The binder, an antibody Fv, covered a patch of β-sheet and an adjoining loop on a sporulation protein from Bacillales. The strands presented a mix of aliphatic and charged side chains, while the loop offered a leucine flanked by asparagines.

Target sequence: MMLLKYALKMGIGLIKAKIIFEKNAFEPGDIIEGRLELTGGMVPLKVKRYDIDLVDYNISNLNESIINSHSVICSFVLNAIERKEVPFRLDIPEQIGSKNYMAAARILLENDQVLTAESLLQITVKE

Starting design: VH: EVKLDETGGGLVQPGRPMKLSCVASGFEFSIRHINWVRQSPEKGLEWVAQINIKQNNYETYYSDSVKGRFTISRDDSKSSVYLQMNNLRAEDMGIYYCTSVTIFDSYWGQGTLVTVSA VL: DVVMTQTPLSLPVSLGDQASISCRSSQSLLNKNGNNFAHWYLQKPGQSPKLLIYKASYRFSGVPDRFSGSGSGTDFTLKISRVEAEDLGVYFCSQSVKKPYTFGGGTKLEIK

Predicted structure:
């Protein structure tokens, strides 16, 4: 029993999410196309929802703003050690300055755990 | 599992230096700004310093009470942040936390105690 | 510096009571985009602070819906609709509209 609980905890700790972009530099008005890569742990877990947010990350400490989101309510199972990719698309507003932005993913699992992934983006305004 | 692990606290005499370290794991350290926040019975919670990410030139910020005496630094290859504290005073006494807080995640270490006593 | 003033300093309650904690800032926490950068934390004994409410009214992930925040500008309130034993501890408000980031002095929620 104690070894099984430890193994399940280790399996949950091995569940991973990664944000993959086609490119890493963008301009205002561009469309960010990417994939959310999920890697299962040691046990199957159902994914109930995932969100990928475009976040203004130039002001830190709870001052971040979500600019746009790609959100999916779902009920697919991420099997043990399975690698699964889901595409996402985020629009960059036309009226946005040169800043550091973040793509932030939150994946809600059936056990109410939230898996996260983050990746920086560069948006450059030509003047 | 996310972890921030502060070390380096202890007893120090007034006027002496001390260096705190914080080692991070379980998240992408290099893209997170990091703060030091301290807590004492007398003054409660006080923000001390912040260091930004490489993409923002590792810019640093300090509260007025520590400016000129404390230096925050980071080493992304070691997922570590440091606080060099010079000329320590009694009012610097307290528990020091390294933190990284966004609307998505609130990461706080367990803190390291700094005691300033003659 | 933005001064954050909390009241009361101590709030004795019975389990199941409603609790209300006030925070007042010396400057407006409202930015040009309509966001209030006031936040609420709970610190239980022996633990670091944990975020409860951000931007005045948004519950942080995993926070029960019995916690609610309200207010704008300089006056902010945290309410707990039915206090449970796990809610006991010290509550802090904070602001992040400008550096230095500042915290209220705390409100201890404790059993009568």
């Amino acid at each position: 029993m104690m070894l099984l609980k430890y193994a399940l905890k280790m399996g949950i700790g091995l569940i991973k999410a990664k944000i993959i972009f086609e490119k890493n530099a963008f301009e205002p008005g561009d469309i960010i196309e990417g994939r959310l890569e999920l890697t299962g742990g040691m046990v199957p877990l159902k994914v109930k929802r995932y969100d990928i947010d475009l976040v203004d990350y130039n002001i830190s400490n709870l001052n971040e703003s979500i600019i746009n989101s790609h959100s999916v309510i779902c009920s697919f199972v991420l099997n043990a050690i399975e690698r699964k990719e889901v595409p996402f698309r985020l629009d960059i507003p036309e009226q946005i300055g040169s800043k550091n932005y973040m793509a932030a993913a939150r994946i809600l699992l059936e056990n109410d755990q939230v898996l996260t992934a983050e990746s920086l983006l560069q948006i450059t305004v030509k003047e | 599992e996310v972890k921030l692990d502060e070390t380096g606290g202890g007893l120090v005499q007034p006027g002496r230096p001390m260096k705190l370290s914080c080692v991070a794991s379980g998240f992408e350290f290099s893209i997170r700004h990091i703060n030091w926040v301290r807590q004492s019975p007398e003054k409660g919670l006080e923000w001390v310093a912040q260091i930004n990410i490489k993409q923002n030139n590792y810019e640093t910020y300090y509260s007025d009470s520590v400016k000129g005496r404390f230096t925050i630094s980071r080493d992304d290859s070691k997922s570590s942040v440091y606080l060099q504290m010079n000329n320590l005073r009694a009012e610097d006494m307290g528990i020091y936390y390294c933190t990284s807080v966004t609307i998505f995640d609130s990461y706080w270490g367990q803190g390291t105690l700094v005691t300033v006593s003659a | 510096d933005v001064v954050m003033t909390q009241t009361p300093l101590s709030l004795p309650v019975s389990l199941g009571d409603q609790a209300s904690i006030s925070c007042r800032s010396s400057q407006s926490l409202l930015n040009k985009n309509g966001n209030n950068f006031a936040h609420w934390y709970l610190q239980k004994p022996g633990q670091s602070p944990k975020l409860l409410i951000y931007k005045a009214s948004y519950r942080f992930s995993g926070v029960p819906d019995r916690f609610s925040g309200s207010g704008s500008g300089t006056d902010f309130t945290l309410k707990i609709s039915r206090v449970e034993a796990e809610d006991l501890g010290v509550y802090f408000c904070s602001q992040s509209v400008k550096k230095p980031y500042t915290f209220g002095g705390g409100t201890k929620l404790e059993i009568k």

All structures and binding effects here were computed, and would need testing at the bench. Numbering runs sequentially along each chain, with antibody residues marked heavy or light. Each step was made on the best design so far, the parent, and compared with it.

## Step 1: heavy 105, light 35

Heavy p.Asp105Glu + light p.Asn35His was predicted to be very harmful. Heavy Asp105 had sat near the like charge of target Glu118, while light Asn35 only grazed target Ser65. A longer acid may have sharpened the repulsion, but the variant could not be placed reliably, and neither mutation was tested alone.

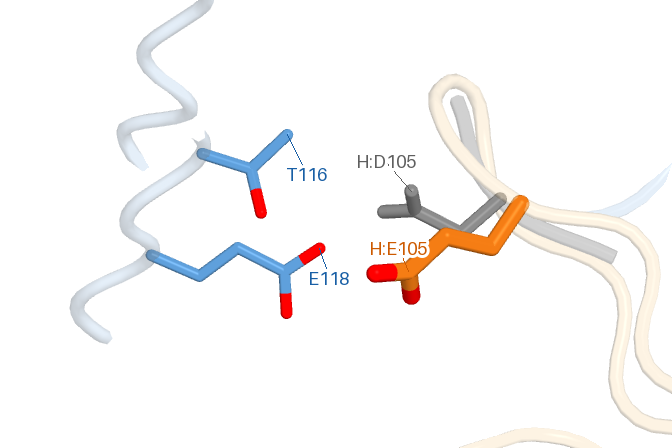
Heavy p.Asp105Glu, with the old side chain gray, the new one orange, and target Thr116 and Glu118 blue. Throughout, dashed lines are the polar contacts of just the one model drawn; a bond that most other predictions lack is treated as absent in the text.

## Step 2: heavy 31

Heavy p.Ile31Val came out far behind in the prediction. The isoleucine had rested against target Glu118 and Leu120, its backbone hydrogen-bonded to target Tyr57. Valine is one carbon shorter and perhaps underfilled this patch, though no dependable complex emerged to show it.

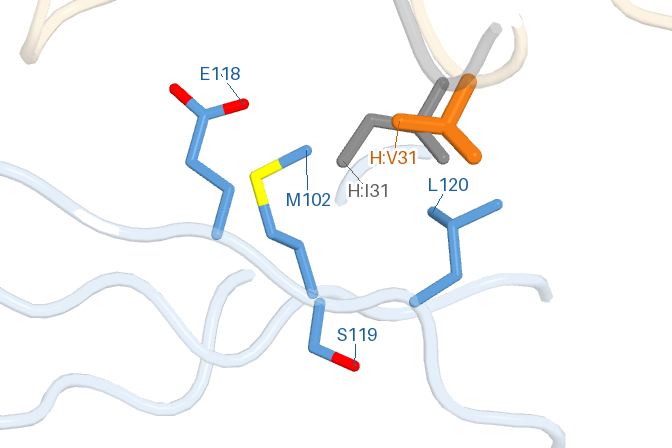
Heavy p.Ile31Val laid onto the parent's pose, near target Glu118 and Leu120.

## Step 3: heavy 103

With heavy p.Ile103Val, the antibody was much less likely to bind, by the model. This CDR-H3 isoleucine had nestled among target Leu62, Glu64 and Ile66. Valine could in principle keep the backbone hydrogen bond to Glu64, so lost hydrophobic contact seemed the likelier cause, although the variant's placement was uncertain.

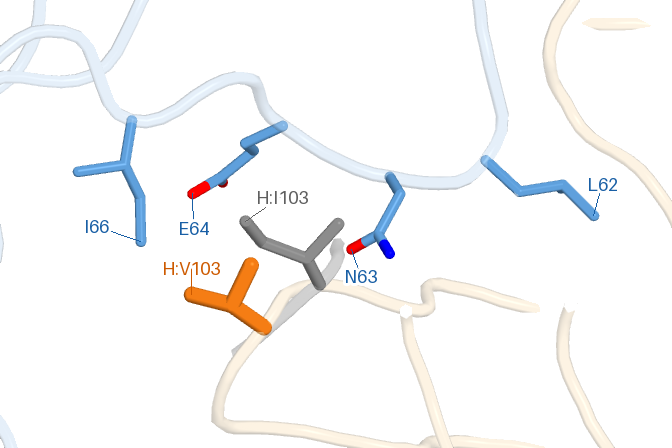
Heavy p.Ile103Val beside target Leu62, Glu64 and Ile66.

## Step 4: heavy 32, light 54

The prediction put heavy p.Arg32His + light p.Tyr54Trp far behind. Heavy Arg32 had formed a salt bridge with target Glu118, and light Tyr54 had lain against target Leu62. A shorter, mostly neutral histidine would struggle to keep the bridge, and tryptophan might crowd the leucine. Without a trustworthy structure, either remained possible.

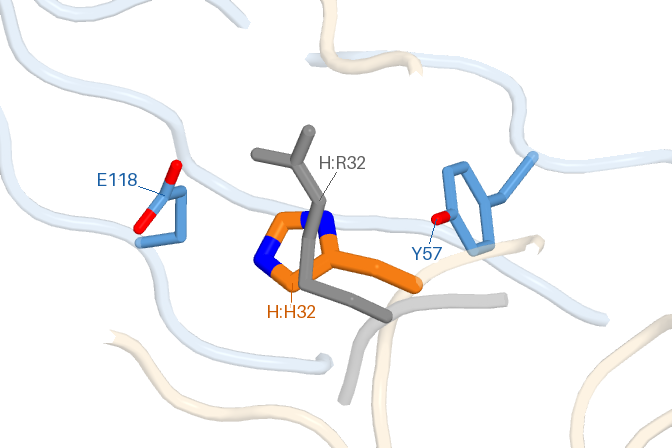
Heavy p.Arg32His with target Tyr57 and Glu118.

## Step 5: heavy 102

Heavy p.Thr102Tyr was predicted to do considerable harm. The small threonine had been tucked against target Glu64. There may have been no room for an aromatic ring, but the model settled on no convincing arrangement.

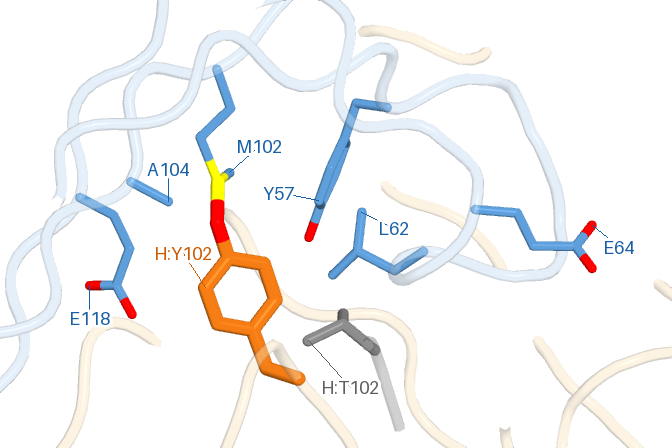
Heavy p.Thr102Tyr among target Tyr57, Leu62, Glu64 and Met102.

## Step 6: heavy 31, light 39

Heavy p.Ile31Ser + light p.His39Leu made binding far less likely, by the model, and left the geometry unresolved. Serine removed most of the side chain that had met target Glu118 and Leu120, consistent with the need for bulk suggested by step 2. Light His39 had touched target Leu62, so its replacement could also have contributed.

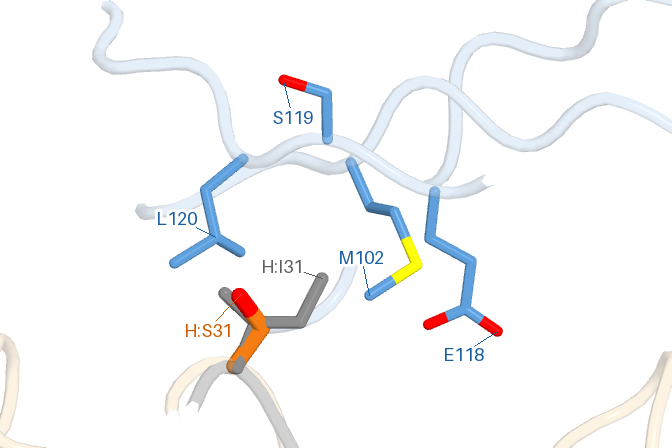
Heavy p.Ile31Ser superimposed on the parent's pose, near target Glu118 and Leu120.

## Step 7: heavy 35, light 55

Heavy p.Asn35Gly + light p.Lys55Gly fell far behind in the prediction. Heavy Asn35 had only brushed target Asn61, whereas light Lys55 had hydrogen-bonded to the backbone of target Glu64. Glycine cannot supply that side-chain bond, and two glycines may have loosened the binding loops. No reliable pose was available to check.

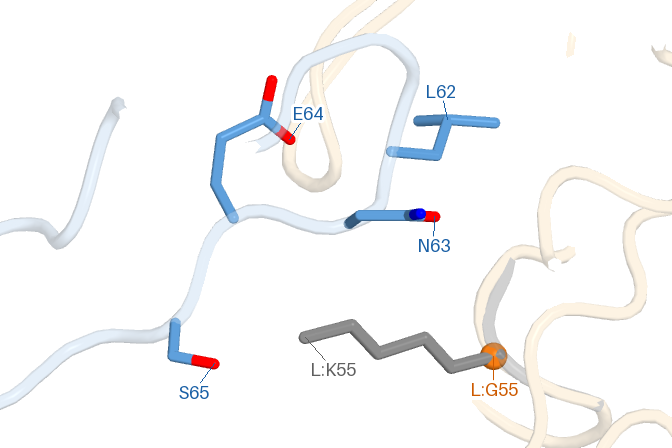
Light p.Lys55Gly laid onto the parent's pose, beside target Leu62 through Ser65.

## Step 8: heavy 32 and 35

The pair heavy p.Arg32Met + heavy p.Asn35Leu was predicted to be strongly harmful, and gave no credible complex. Methionine removed the charge facing target Glu118, and leucine replaced a polar group near target Asn61. Together with step 4, this suggested that the salt bridge mattered, though heavy Arg32 was never changed alone.

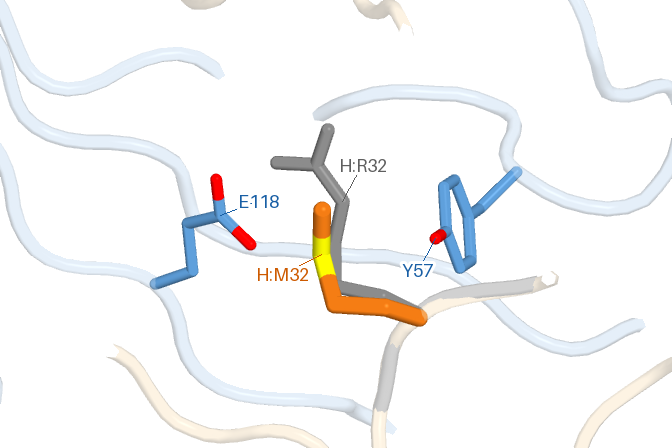
Heavy p.Arg32Met overlaid on the parent's pose, with target Tyr57 and Glu118.

## Step 9: light 35 and 37

Light p.Asn35Asp + light p.Phe37Leu came out ahead in the prediction and became the parent. Light Asp35 still only skimmed target Ser65, and light Leu37 leaned on target Asn63 as the phenylalanine had. Nearby, light Asn31 gained a hydrogen bond to Asn63. The smaller leucine may have let CDR-L1 settle around that asparagine, but the two mutations could not be credited separately.

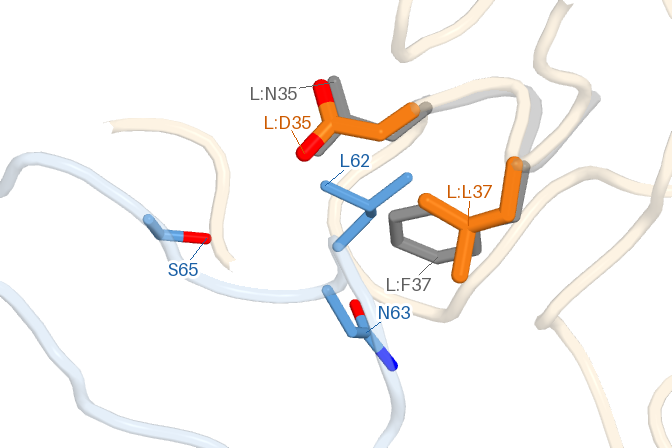
Light p.Asn35Asp + light p.Phe37Leu with target Leu62, Asn63 and Ser65.

## Step 10: heavy 31

Heavy p.Ile31Phe was predicted to be harmless but no better, and was not kept. Phenylalanine preserved the isoleucine's contacts and added target Ser119, while heavy Ile53 lost touch with target Leu120. Set beside valine and serine, this suggested a minimum hydrophobic size, with little reward for exceeding it.

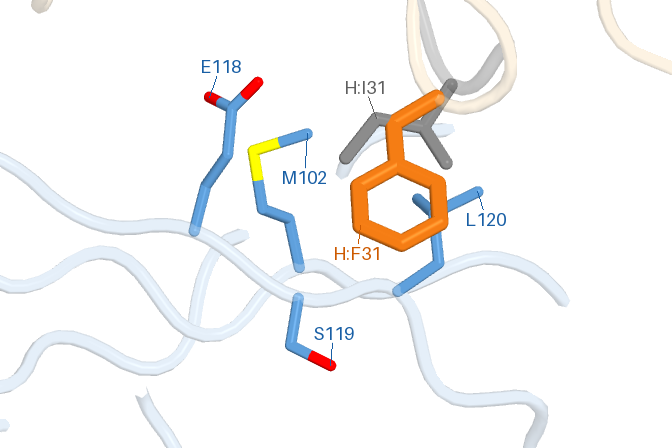
Heavy p.Ile31Phe with target Glu118, Ser119 and Leu120.

## Step 11: light 99

Light p.Lys99Tyr came out level in the prediction, so the parent stayed. Neither side chain made lasting contact with the target, which probably explained the indifference to such different chemistry.

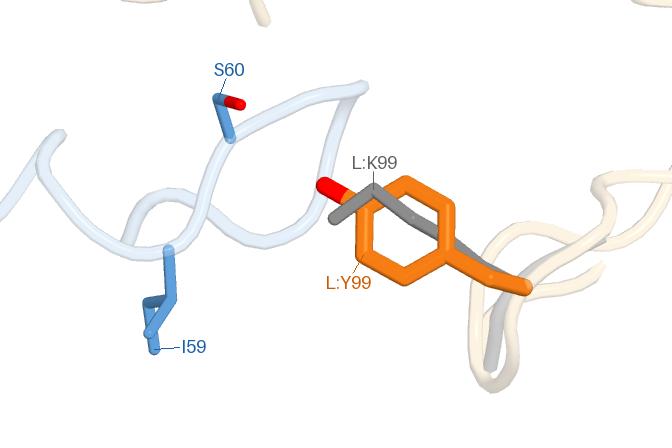
Light p.Lys99Tyr with target Ile59 and Ser60.

## Step 12: light 96

By the model, light p.Ser96Asp was less likely to bind, and it was dropped. Serine had hydrogen-bonded to the backbone of target Asn61. Aspartate bonded instead to the backbone of target Leu62, holding Asn61 through its own main chain. The heavy chain gained contacts with target Ile59 and Ser60 but lost others with target Tyr57, Asn100 and Leu120, as though fitting the larger, charged group had shifted the whole interface.

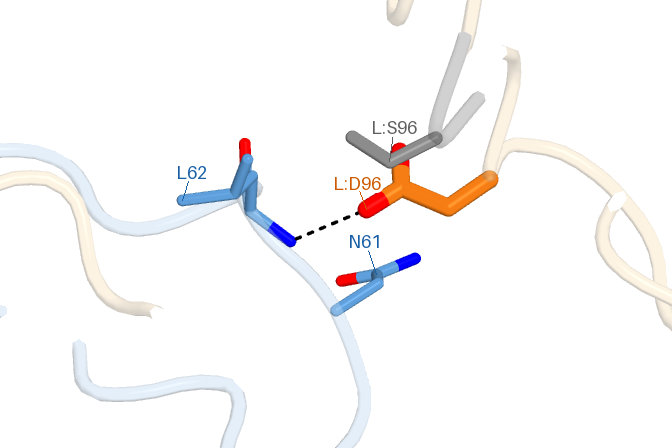
Light p.Ser96Asp beside target Asn61 and Leu62.

## Step 13: heavy 104

Heavy p.Phe104Tyr was predicted to be helpful and was carried forward. The ring stayed on target Val55, Ala104 and Arg106, gained a hydrogen bond to target Asp53 and reached target Met102. It gave up target Ile66 and a backbone bond to Arg106. Next door, heavy Asp105 gained a hydrogen bond to target Thr116. Tyrosine plausibly suited a hydrophobic patch with an acid at its rim to receive the hydroxyl.

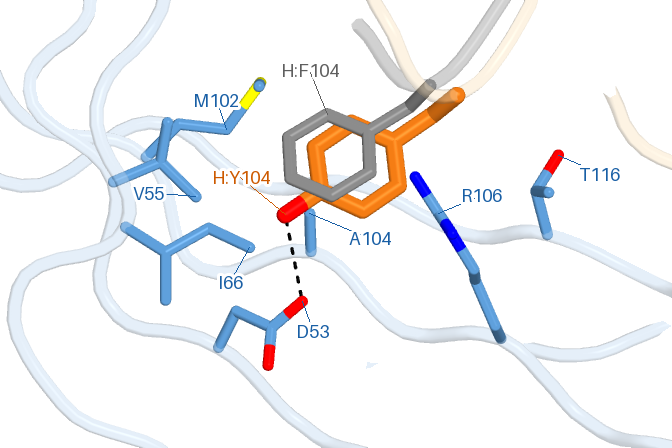
Heavy p.Phe104Tyr among target Asp53, Val55, Met102, Ala104 and Arg106.

## Step 14: light 101

Light p.Tyr101Leu was about as likely to bind as the new parent, by the model, and was set aside. Leucine still lay against target Asn61, suggesting that the ring was dispensable. Heavy Gln50 lost its hydrogen bond to that asparagine at no evident cost.

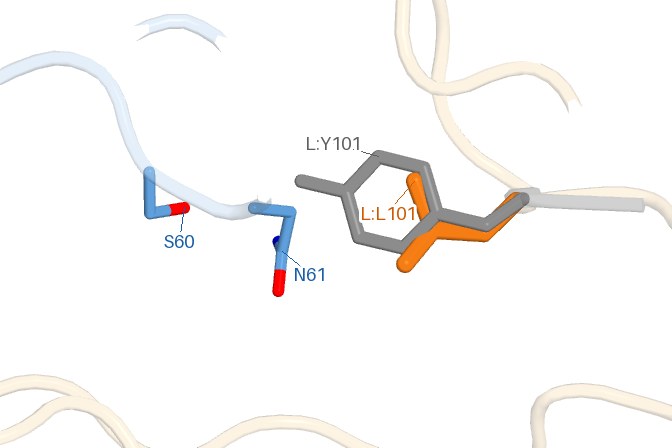
Light p.Tyr101Leu near target Ser60 and Asn61.

## Step 15: heavy 50

The prediction rated heavy p.Gln50Thr harmless, with no gain to carry forward. The shorter threonine scarcely reached target Asn61 and lost the glutamine's hydrogen bond, while light Lys55 picked up contact with target Asn63. Again, that bond appeared expendable.

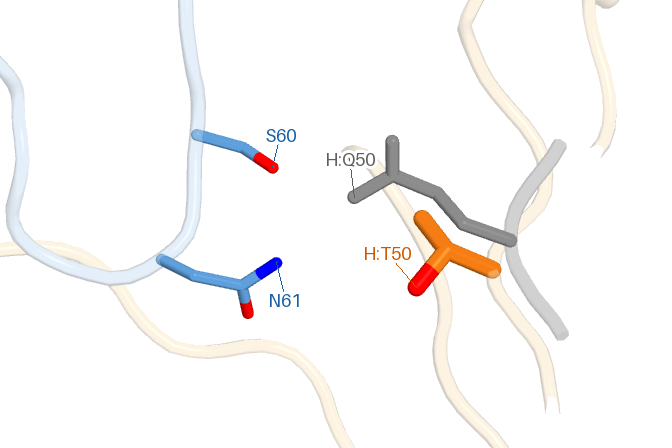
Heavy p.Gln50Thr near target Ser60 and Asn61.

## Step 16: heavy 103, light 39

Heavy p.Ile103Glu + light p.His39Tyr came out far behind in the prediction, without a well-defined pose. Both original residues had bordered target Leu62, and the isoleucine also touched target Ile66. Burying a carboxylate there, near target Glu64, would probably be costly, though the larger tyrosine might also have crowded the site.

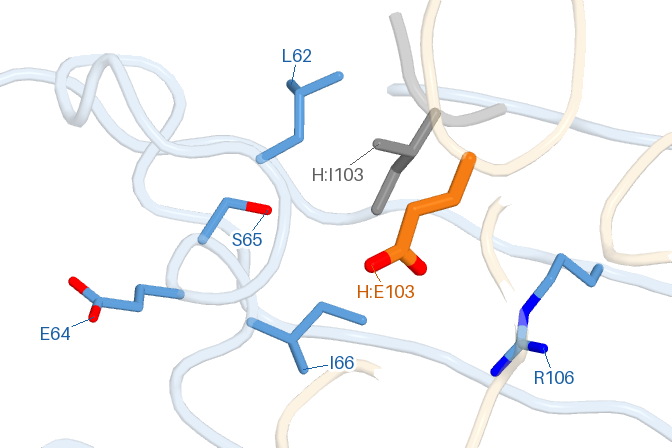
Heavy p.Ile103Glu with target Leu62, Glu64, Ile66 and Arg106.

## Step 17: heavy 56, light 61

Heavy p.Asn56Ser + light p.Ser61Met tied with the parent in the prediction and was not adopted. Heavy Ser56 kept the hydrogen bond to target Asn100, and light Met61 added target Arg106 to the existing contact with target Val114. Heavy His33 gained a backbone bond to target Tyr57 as heavy Gln50 lost its bond to target Asn61. The extra contacts brought no clear benefit.

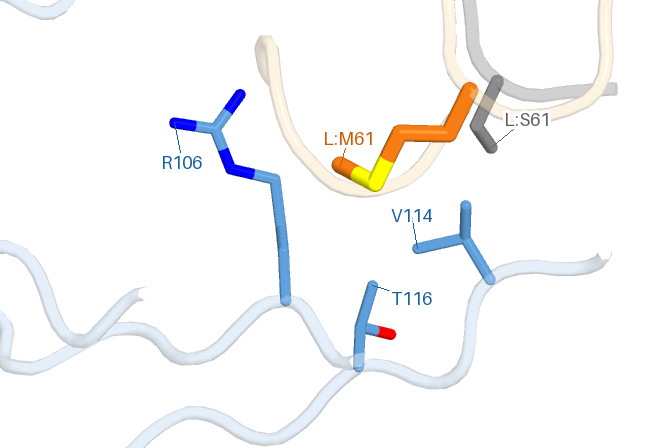
Light p.Ser61Met with target Arg106, Val114 and Thr116.

## The resulting design

The best design came from step 13 and carried light p.Asn35Asp + light p.Phe37Leu + heavy p.Phe104Tyr. It came out far ahead of the start in the prediction, with moderate confidence in the modelled interface.

Final design: VH: EVKLDETGGGLVQPGRPMKLSCVASGFEFSIRHINWVRQSPEKGLEWVAQINIKQNNYETYYSDSVKGRFTISRDDSKSSVYLQMNNLRAEDMGIYYCTSVTIYDSYWGQGTLVTVSA VL: DVVMTQTPLSLPVSLGDQASISCRSSQSLLNKNGDNLAHWYLQKPGQSPKLLIYKASYRFSGVPDRFSGSGSGTDFTLKISRVEAEDLGVYFCSQSVKKPYTFGGGTKLEIK

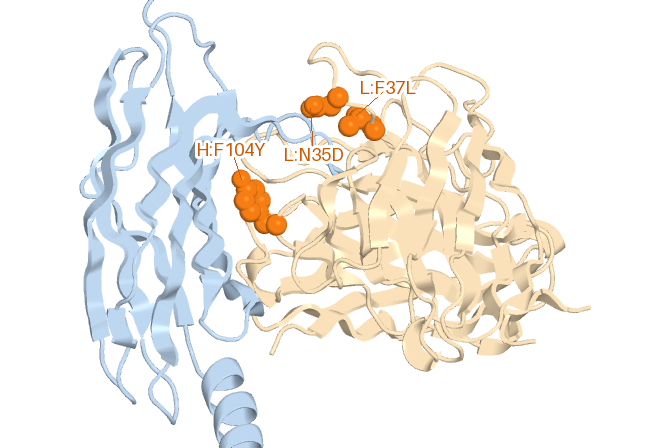
The final complex, with the target pale blue, the binder pale orange and the side chains changed from the start as orange spheres.

On the target's strands, the predictions favored tyrosine at heavy 104, with its ring on target Val55 and Ala104 and a hydrogen bond to target Asp53. They also favored a hydrophobic residue at least as large as isoleucine at heavy 31, against target Leu120, and probably arginine at heavy 32, opposite target Glu118.

Around the loop, they favored enclosing target Leu62 with isoleucine at heavy 103 and, less certainly, light His39 and Tyr54. Heavy 102 did better as a compact threonine than as tyrosine, and the pair light Asp35 and Leu37 was preferred near target Asn63 and Ser65. Heavy 50 and 56 and light 61, 99 and 101 tolerated the replacements tried. The predictions argued against trimming either key isoleucine, adding a ring at heavy 102, or pressing an acid against the target loop from light 96 or, probably, heavy 103.